# Designing an antibody Fv against a Veg family protein

The target was a Veg family protein from Lactobacillaceae: MMLTIDSIKELLKEHVGDRLKIIAQAGRKRKIEHFGVLKEVYPAVFIVDLDKESDSFERISYSYRDVLTKDIELIFSE

The starting Fv, numbered sequentially along each chain: VH: QVQLVQSGSELKKPGASVKVSCKASGYTFTDYAMNWVRQAPGQGLEWMGWIHTYTGAPTYAQGFTGRFVFSLDTSVSTAYLQISSLKAEDTAVYYCARDRTPAVPPIRSHTGMDVWGQGTTVTVSS VL: DIQMTQSPSTLSASVGDRVTITCRASQSISKWLAWYQQKPGKAPKLLIYKASNLASGVPSRFSGSGSGTEFTLTISSLQPDDFATYYCQQYFNGPFTFGQGTKLEIK

Predicted complex (target, then binder):
Amino acid sequence: MMLTIDSIKELLKEHVGDRLKIIAQAGRKRKIEHFGVLKEVYPAVFIVDLDKESDSFERISYSYRDVLTKDIELIFSE
Amino acid sequence: QVQLVQSGSELKKPGASVKVSCKASGYTFTDYAMNWVRQAPGQGLEWMGWIHTYTGAPTYAQGFTGRFVFSLDTSVSTAYLQISSLKAEDTAVYYCARDRTPAVPPIRSHTGMDVWGQGTTVTVSS
Amino acid sequence: DIQMTQSPSTLSASVGDRVTITCRASQSISKWLAWYQQKPGKAPKLLIYKASNLASGVPSRFSGSGSGTEFTLTISSLQPDDFATYYCQQYFNGPFTFGQGTKLEIK
């Protein structure tokens, strides 16, 4: 599929409220895995509640450009 | 209108090969992964695997990693299933079915199969 | 592999009945479950995705529920067009396995 901001947004809208794994580049051949819930899809960014210790979370925004450049991978189904 | 049209039924002898085609129309072929599903006579549905229609990368369920090959011809929006060294137990209806959600790397998302081909009956008998 | 077990294998019912078909996963699949309808000689048709979402064009008498390991498909008032075989499928982890099917027959 052509990877565009519109295709990313359309797909993510179907997953609002769903759990996901985010694989982020940490530089120097390293990847970091985050787990959380996709909360909102906005015109320029999307919002994830990342799991923290116990039942707490950290609310983080990501740009669709991070997905376009493949700086992050989003996994709803393995 | 989105549709998948499969090639016609095949009657084969053990040891032969068959190539089933699945031609897509009404949508951008390379945007959606293609699945293959088998149904033996009187039996349930069995997921065989899928192929990424943009990259051409196949994934096979265990049990389908040998004699079964998924391939594409994107110039004619067609997916293929080839079965070599046919056995009587390969007698089945074979379906192609498109993922409902677009295949947008680096996003992994599967939400079922929304468009199915009509099925191709492959009969293997001696 | 995640195994999907449907019950009952066969269900007899009359037009107008409320029917429930269950699907159980061998491990948690969250909400990553689809339901399909298949009539003899025809390809399966997607009814429900993500456990509870109606696919396009599916009548509102169909509903799905559940998460984790236990899922149900409910038809609130059975119509003549609903006599078919129903399959669940998990798509949490590959291989994306189907249940063995539930045949819904006219009483």
């Amino acid at each position: 599929m052509m990877l565009t901001i519109d295709s990313i947004k359309e797909l993510l809208k179907e997953h609002v409220g769903d759990r996901l794994k985010i694989i982020a580049q940490a530089g120097r051949k390293r990847k970091i895995e985050h787990f959380g819930v996709l909360k909102e899809v906005y015109p320029a960014v999307f919002i994830v509640d990342l799991d923290k210790e116990s039942d707490s979370f950290e609310r983080i925004s990501y740009s669709y450009r991070d997905v376009l450049t493949k700086d992050i991978e989003l996994i709803f189904s393995e | 209108q989105v549709q998948l049209v499969q090639s016609g039924s095949e009657l084969k002898k053990p040891g032969a090969s068959v190539k089933v085609s699945c031609k897509a129309s009404g949508y951008t072929f390379t945007d959606y992964a293609m699945n293959w599903v088998r149904q033996a006579p009187g039996q349930g549905l069995e997921w065989m695997g899928w192929i990424h229609t943009y990259t051409g990368a196949p994934t096979y369920a265990q049990g389908f990693t040998g004699r079964f090959v998924f391939s594409l011809d994107t110039s004619v929006s067609t997916a293929y299933l080839q079965i070599s060294s046919l056995k009587a137990e390969d007698t089945a209806v074979y379906y192609c079915a498109r993922d409902r959600t677009p295949a947008v790397p680096p996003i992994r998302s599967h939400t079922g199969m929304d468009v199915w081909g009509q099925g191709t009956t492959v009969t293997v008998s001696s | 592999d995640i195994q999907m077990t449907q019950s009952p294998s066969t269900l007899s019912a009359s037009v107008g009945d409320r029917v429930t078909i269950t699907c159980r996963a061998s491990q948690s699949i969250s909400k990553w479950l689809a339901w399909y309808q298949q009539k003899p000689g025809k390809a399966p048709k997607l009814l429900i995705y993500k456990a509870s979402n109606l696919a396009s064009g599916v009548p509102s008498r169909f509903s799905g529920s559940g998460s984790g390991t236990e899922f149900t498909l409910t038809i609130s008032s059975l119509q003549p067009d609903d006599f078919a075989t129903y399959y669940c499928q998990q798509y949490f982890n590959g291989p994306f396995t189907f249940g063995q099917g539930t045949k819904l027959e006219i009483k």

Structures and outcomes alike were computed, reflecting a model's assessment of binding rather than any measurement.

## 1. VH 104 and 106

We begin in CDR-H3, with VH Val104 to Ile and Pro106 to Gly. The valine touched target Met1 and Leu11; the proline lay against target Leu3, Val67, Lys70 and Glu73.

Predicted affinity rose sharply, and this variant became the parent sequence. Ile104 reached target Ser7, Ile8 and Leu11, while Gly106 kept only the backbone hydrogen bond to target Leu74. Better hydrophobic filling or a less constrained loop could explain the gain.

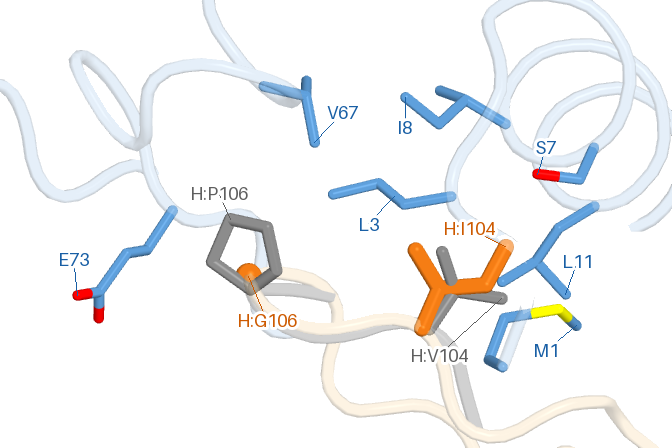
VH Val104 to Ile and Pro106 to Gly near target Ile8, Leu11 and Val67, with old side chains gray, new ones orange and target residues blue. Here and below, any dashes link polar atoms that lie close in one sampled model; only those that persist from model to model count as bonds in the text.

## 2. VH 54 and 102

Next came VH Tyr54 to Phe, at a CDR-H2 position without steady contact, and Pro102 to Gly, where proline grazed target Met1 and Leu11.

The pair was predicted to be very damaging and was dropped. No reliable complex emerged; perhaps the proline had braced CDR-H3.

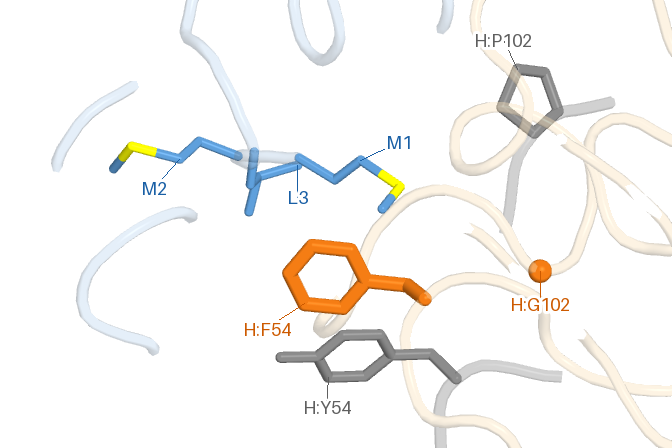
VH Tyr54 to Phe and Pro102 to Gly, with target Met1, Met2 and Leu3.

## 3. VH 109 and VL 92

VH Ser109 to Ala accompanied VL Phe92 to Leu. The serine touched target Leu11 and hydrogen-bonded to His15; the phenylalanine, in CDR-L3, bonded to target Glu78 through the backbone.

Computed binding went up, and both mutations were kept. Ala109 settled against target Phe76, a plausible partner for a methyl group, and Leu92 added a backbone bond to target Ser77. Either might have been responsible.

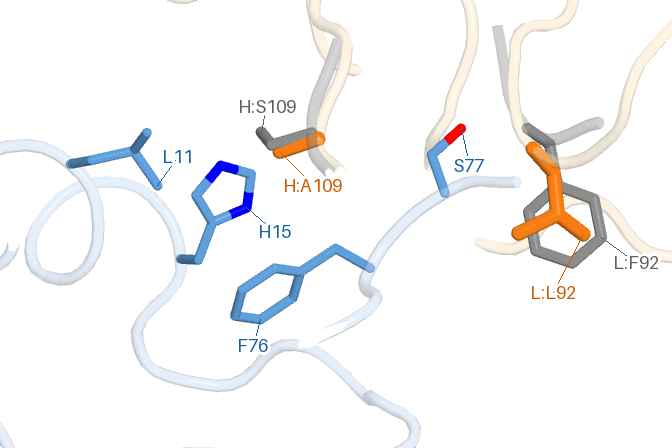
VH Ser109 to Ala and VL Phe92 to Leu, with target His15, Phe76 and Ser77.

## 4. VH 100 and 104

Then came VH Arg100 to Phe and Ile104 to Thr. The arginine formed a salt bridge with target Glu14; the isoleucine covered target Ser7, Ile8 and Leu11.

Predicted affinity fell steeply, so the parent sequence stayed. The model could not place this variant confidently. Losing a charge pair and making a hydrophobic contact more polar could both have hurt.

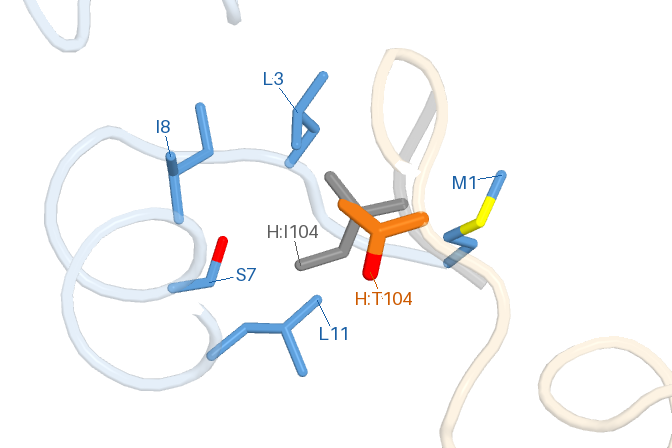
VH Ile104 to Thr, with target Ser7, Ile8 and Leu11.

## 5. VH 31 and 106

This variant combined VH Asp31 to Tyr with Gly106 to Asp. The CDR-H1 aspartate bonded to target Met1's backbone, and the glycine to Leu74's.

Both were discarded, being predicted to be very harmful together. The binding geometry was uncertain, but Asp106 may have been crowded or repelled near target Glu73.

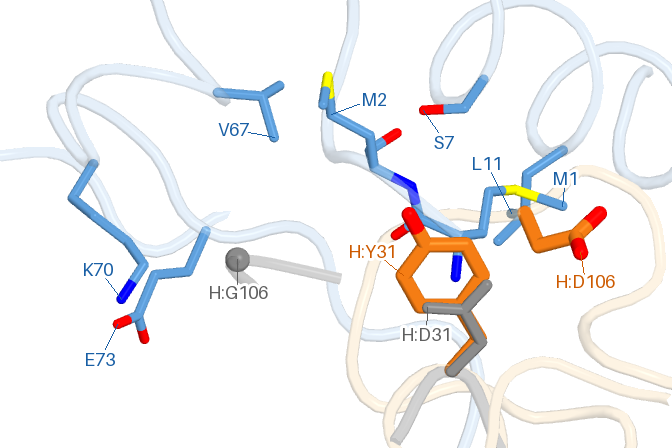
VH Asp31 to Tyr and Gly106 to Asp, overlaid on the earlier pose, with target Met1, Val67 and Glu73.

## 6. VH 104 and VL 49

VH Ile104 to Pro altered the contact with target Ser7, Ile8 and Leu11, while VL Tyr49 to Val replaced a framework residue brushing target Glu14.

The variant was far inferior by the computed score and was abandoned. No dependable pose appeared; proline may have distorted the loop.

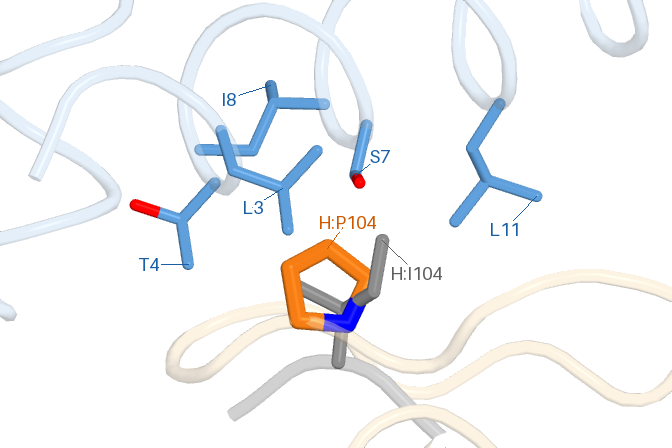
VH Ile104 to Pro, with target Ser7, Ile8 and Leu11.

## 7. VH 107 and VL 91

Now consider VH Ile107 to Val with VL Tyr91 to Gly. The isoleucine nestled among target Ile8, Leu11, Val67, Leu74 and Phe76; the tyrosine's backbone bonded to target Ser77.

The pair was predicted to be tolerated, but was not adopted. Val107 still met target Leu11, Leu74 and Phe76, apparently enough, and Gly91 kept a bond that needed no side chain.

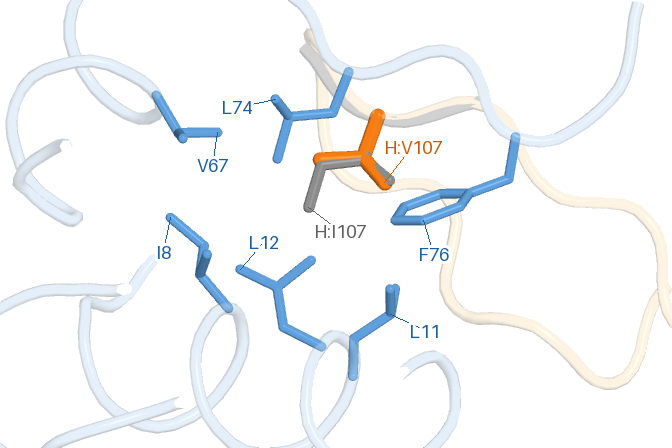
VH Ile107 to Val, with target Leu11, Leu74 and Phe76.

## 8. VL 32

VL Trp32 to Leu shrank a CDR-L1 residue resting on target His15, Asp18 and Phe76.

This mutation was predicted to be advantageous and joined the parent sequence. Leu32 only skimmed target Phe76, while VL Lys50 now packed against its salt-bridge partner, target Asp18. Perhaps the bulky ring had obstructed that approach.

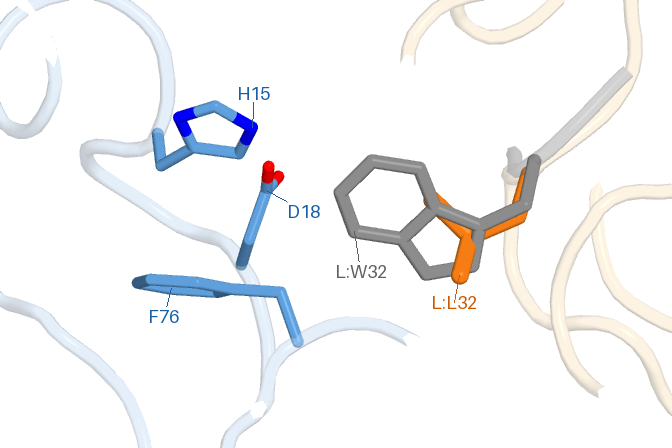
VL Trp32 to Leu, with target His15, Asp18 and Phe76.

## 9. VL 94

VL Gly94 to Thr added a side chain where glycine had scarcely reached target Glu78.

Computed binding held steady, and glycine stayed. Threonine touched that glutamate and bonded to its backbone, but VL Phe96 lost contact with it, possibly an even trade.

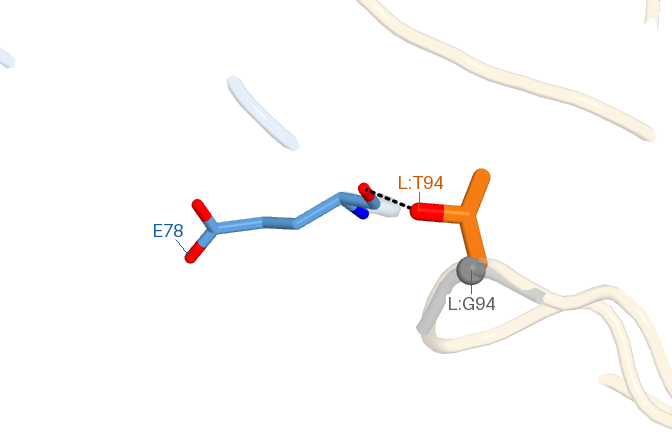
VL Gly94 to Thr beside target Glu78.

## 10. VL 93

Next door, VL Asn93 to His changed another residue on the fringe of target Glu78.

It was predicted to be harmless, though not taken forward. Histidine made equally little contact, suggesting a peripheral position.

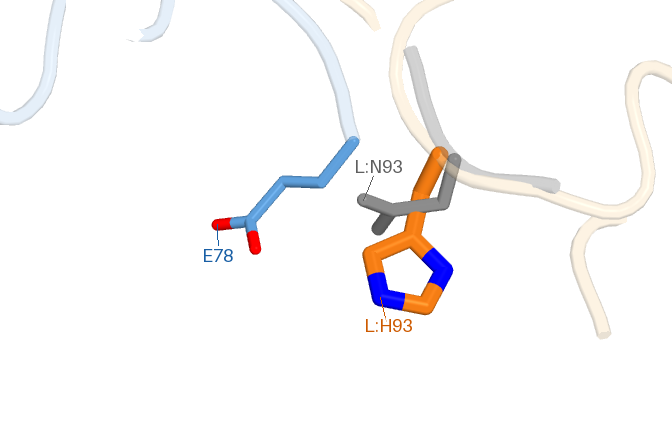
VL Asn93 to His beside target Glu78.

## 11. VH 106 and 107

Back in CDR-H3 came VH Gly106 to Thr and Ile107 to Val. The glycine bonded to target Leu74; the isoleucine touched target Leu11, Val67, Leu74 and Phe76.

Predicted affinity fell, and neither was retained. Thr106 gained contacts with target Val67, Lys70 and Glu73, but Val107 lost Val67 and VH Ile104 lost target Ile8. Since Val107 had been tolerated earlier, the threonine may have shifted the loop.

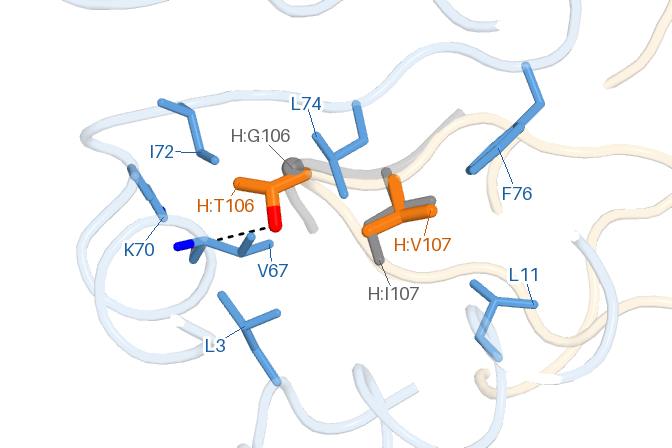
VH Gly106 to Thr and Ile107 to Val, with target Val67, Lys70 and Leu74.

## 12. VH 108 and VL 50

VH Arg108 to Glu was paired with VL Lys50 to Arg. The arginine lay on target Ile75, pairing backbones with Leu74, Phe76 and Ser77. The CDR-L2 lysine engaged target Asp18 and Glu14's backbone.

Computed binding went down, leaving the parent sequence in place. Glu108 lost the backbone pairing with target Ser77, though it still hydrogen-bonded there. Arg50 kept the salt bridge but lost target Glu14. Extra negative charge near an acidic terminus may also have cost something.

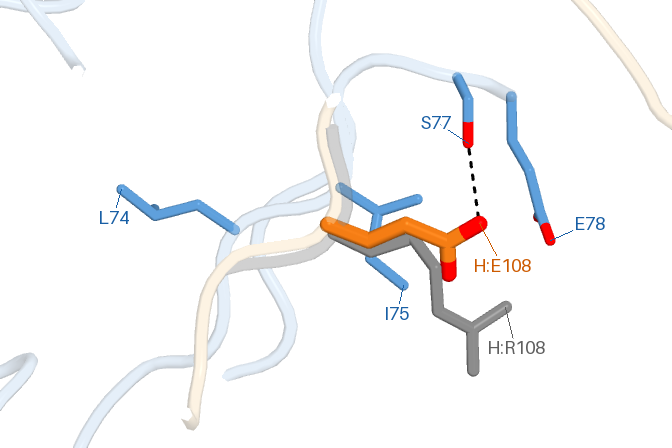
VH Arg108 to Glu, with target Leu74, Ile75 and Ser77.

## 13. VL 92 and 94

With VL Leu92 to Arg came Gly94 to Ala. The leucine's backbone bonded to target Ser77 and Glu78, and the glycine just reached the latter.

Predicted affinity was essentially unchanged, as was the parent sequence. Arg92 kept only the bond to target Glu78, forming no salt bridge, and Ala94 stayed marginal. Side-chain identity seemed to matter little.

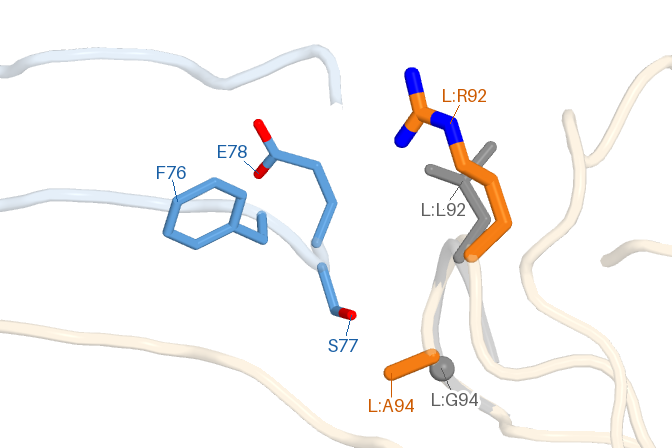
VL Leu92 to Arg and Gly94 to Ala, with target Ser77 and Glu78.

## 14. VH 102 and 106

Here the mutations were VH Pro102 to Val and Gly106 to Leu. The proline brushed target Leu11; the glycine bonded to target Leu74.

Computed binding dropped heavily, and both were rejected. Without a trustworthy structure, I can only suggest lost loop rigidity or crowding at 106.

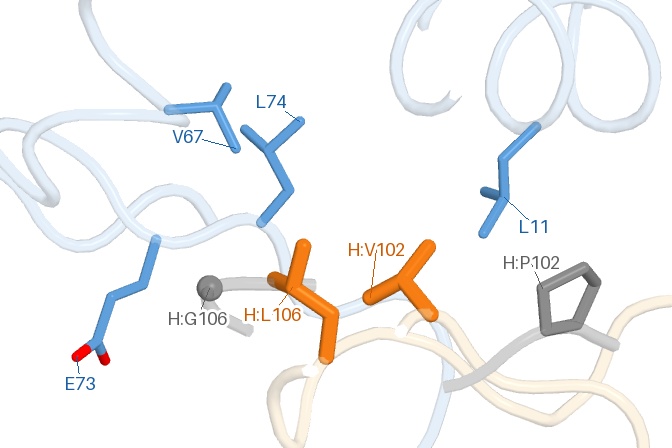
VH Pro102 to Val and Gly106 to Leu, overlaid on the earlier pose, with target Leu11, Val67 and Leu74.

## 15. VH 104 and 108

VH Ile104 to Asp and Arg108 to His changed the residues facing, respectively, target Ser7, Ile8 and Leu11, and target Leu74 through Ser77.

The combination was predicted to be severely damaging and went no further. Its placement was unresolved, though burying aspartate against hydrophobic residues would probably be costly.

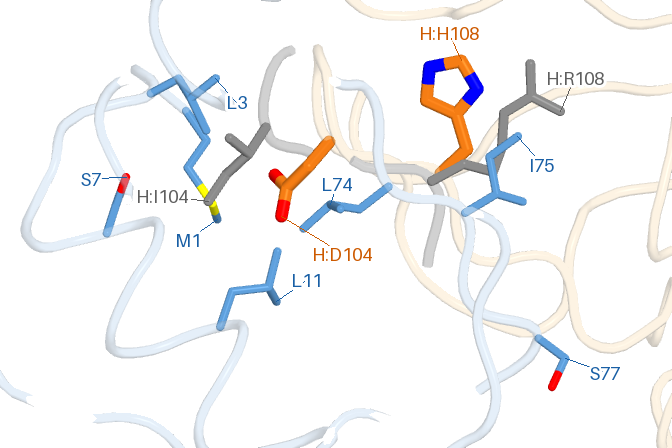
VH Ile104 to Asp and Arg108 to His, with target Leu11, Ile75 and Ser77.

## 16. VH 30 and VL 94

VH Thr30 to Ile changed a residue now lacking steady contact, and VL Gly94 to Pro one just within reach of target Glu78.

The variant was level by the computed score and was set aside. Ile30 found no steady partner. VL Pro94 and Asn93 met target Glu78 as Phe96 let go, apparently another exchange.

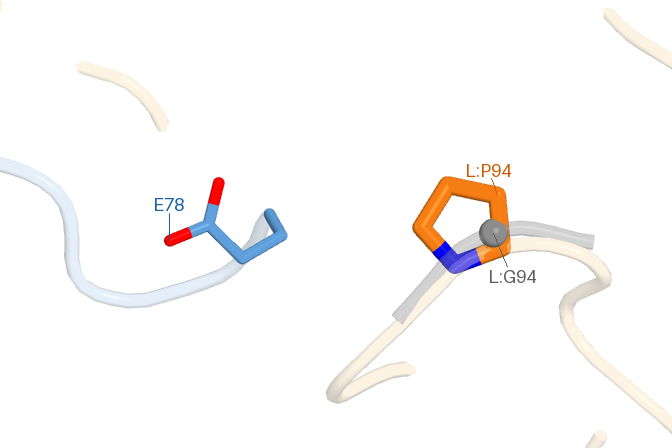
VL Gly94 to Pro beside target Glu78.

## 17. VH 100

VH Arg100 to Leu, on its own, replaced the salt-bridge partner of target Glu14.

The mutation was predicted to be harmful, so arginine remained. Leucine made no lasting contact, suggesting that the charge pair contributed.

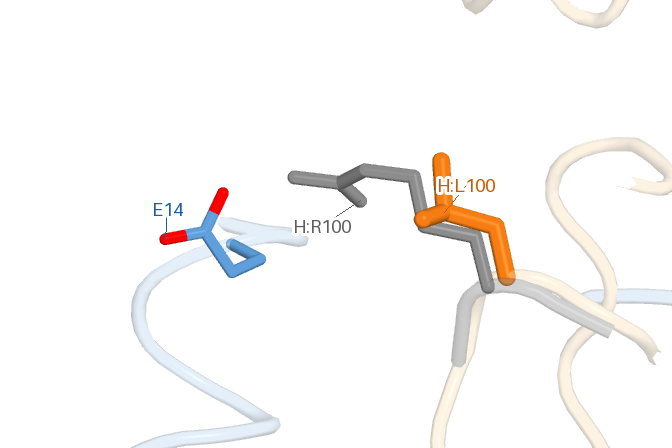
VH Arg100 to Leu beside target Glu14.

## 18. VH 100 and VL 96

VH Arg100 to Glu reversed the charge facing target Glu14, while VL Phe96 to Tyr added a hydroxyl to a ring touching target Glu78.

Predicted affinity plunged, and neither was kept. No convincing complex formed. Repulsion between glutamates was plausible, though the tyrosine's share was unknown.

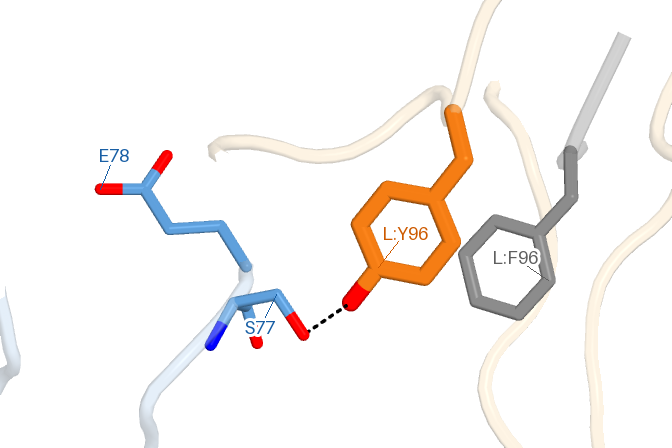
VL Phe96 to Tyr, with target Ser77 and Glu78.

## What the predictions favored

The best design was variant 8, carrying VH Ile104, Gly106 and Ala109 with VL Leu32 and Leu92. It was confidently modelled, and its predicted binding far exceeded the starting design's.

Its sequence: VH: QVQLVQSGSELKKPGASVKVSCKASGYTFTDYAMNWVRQAPGQGLEWMGWIHTYTGAPTYAQGFTGRFVFSLDTSVSTAYLQISSLKAEDTAVYYCARDRTPAIPGIRAHTGMDVWGQGTTVTVSS VL: DIQMTQSPSTLSASVGDRVTITCRASQSISKLLAWYQQKPGKAPKLLIYKASNLASGVPSRFSGSGSGTEFTLTISSLQPDDFATYYCQQYLNGPFTFGQGTKLEIK

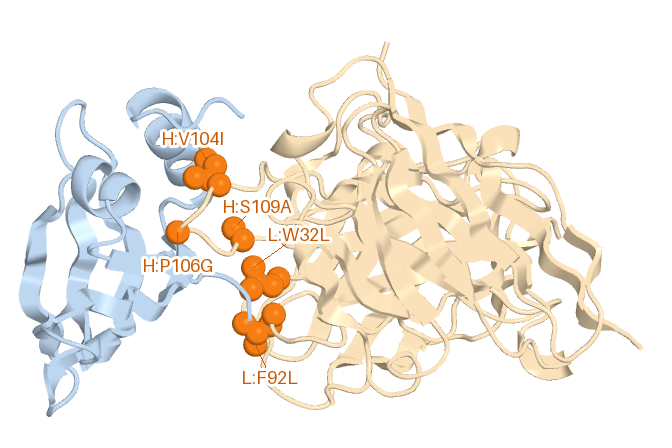
The final complex, with the target pale blue, the binder pale orange and the mutated side chains as orange spheres.

So what did this target want? The predictions favored aliphatic side chains at VH 104 and 107, covering the hydrophobic surface around target Ile8, Leu11, Leu74 and Phe76. They favored backbone pairing from VH Gly106 and Arg108 along target Leu74 to Ser77, extended to Glu78 by VL 91 and 92. Positive charges at VH 100 and VL 50 suited target Glu14 and Asp18. Small alanine fitted at VH 109, and leucine was preferred over tryptophan at VL 32, while VL 93 and 94 were permissive.

The predictions argued against losing VH Arg100. They also cautioned against polar residues or proline at VH 104, enlarging Gly106 and replacing Pro102 or Arg108, although those warnings came only from paired mutations.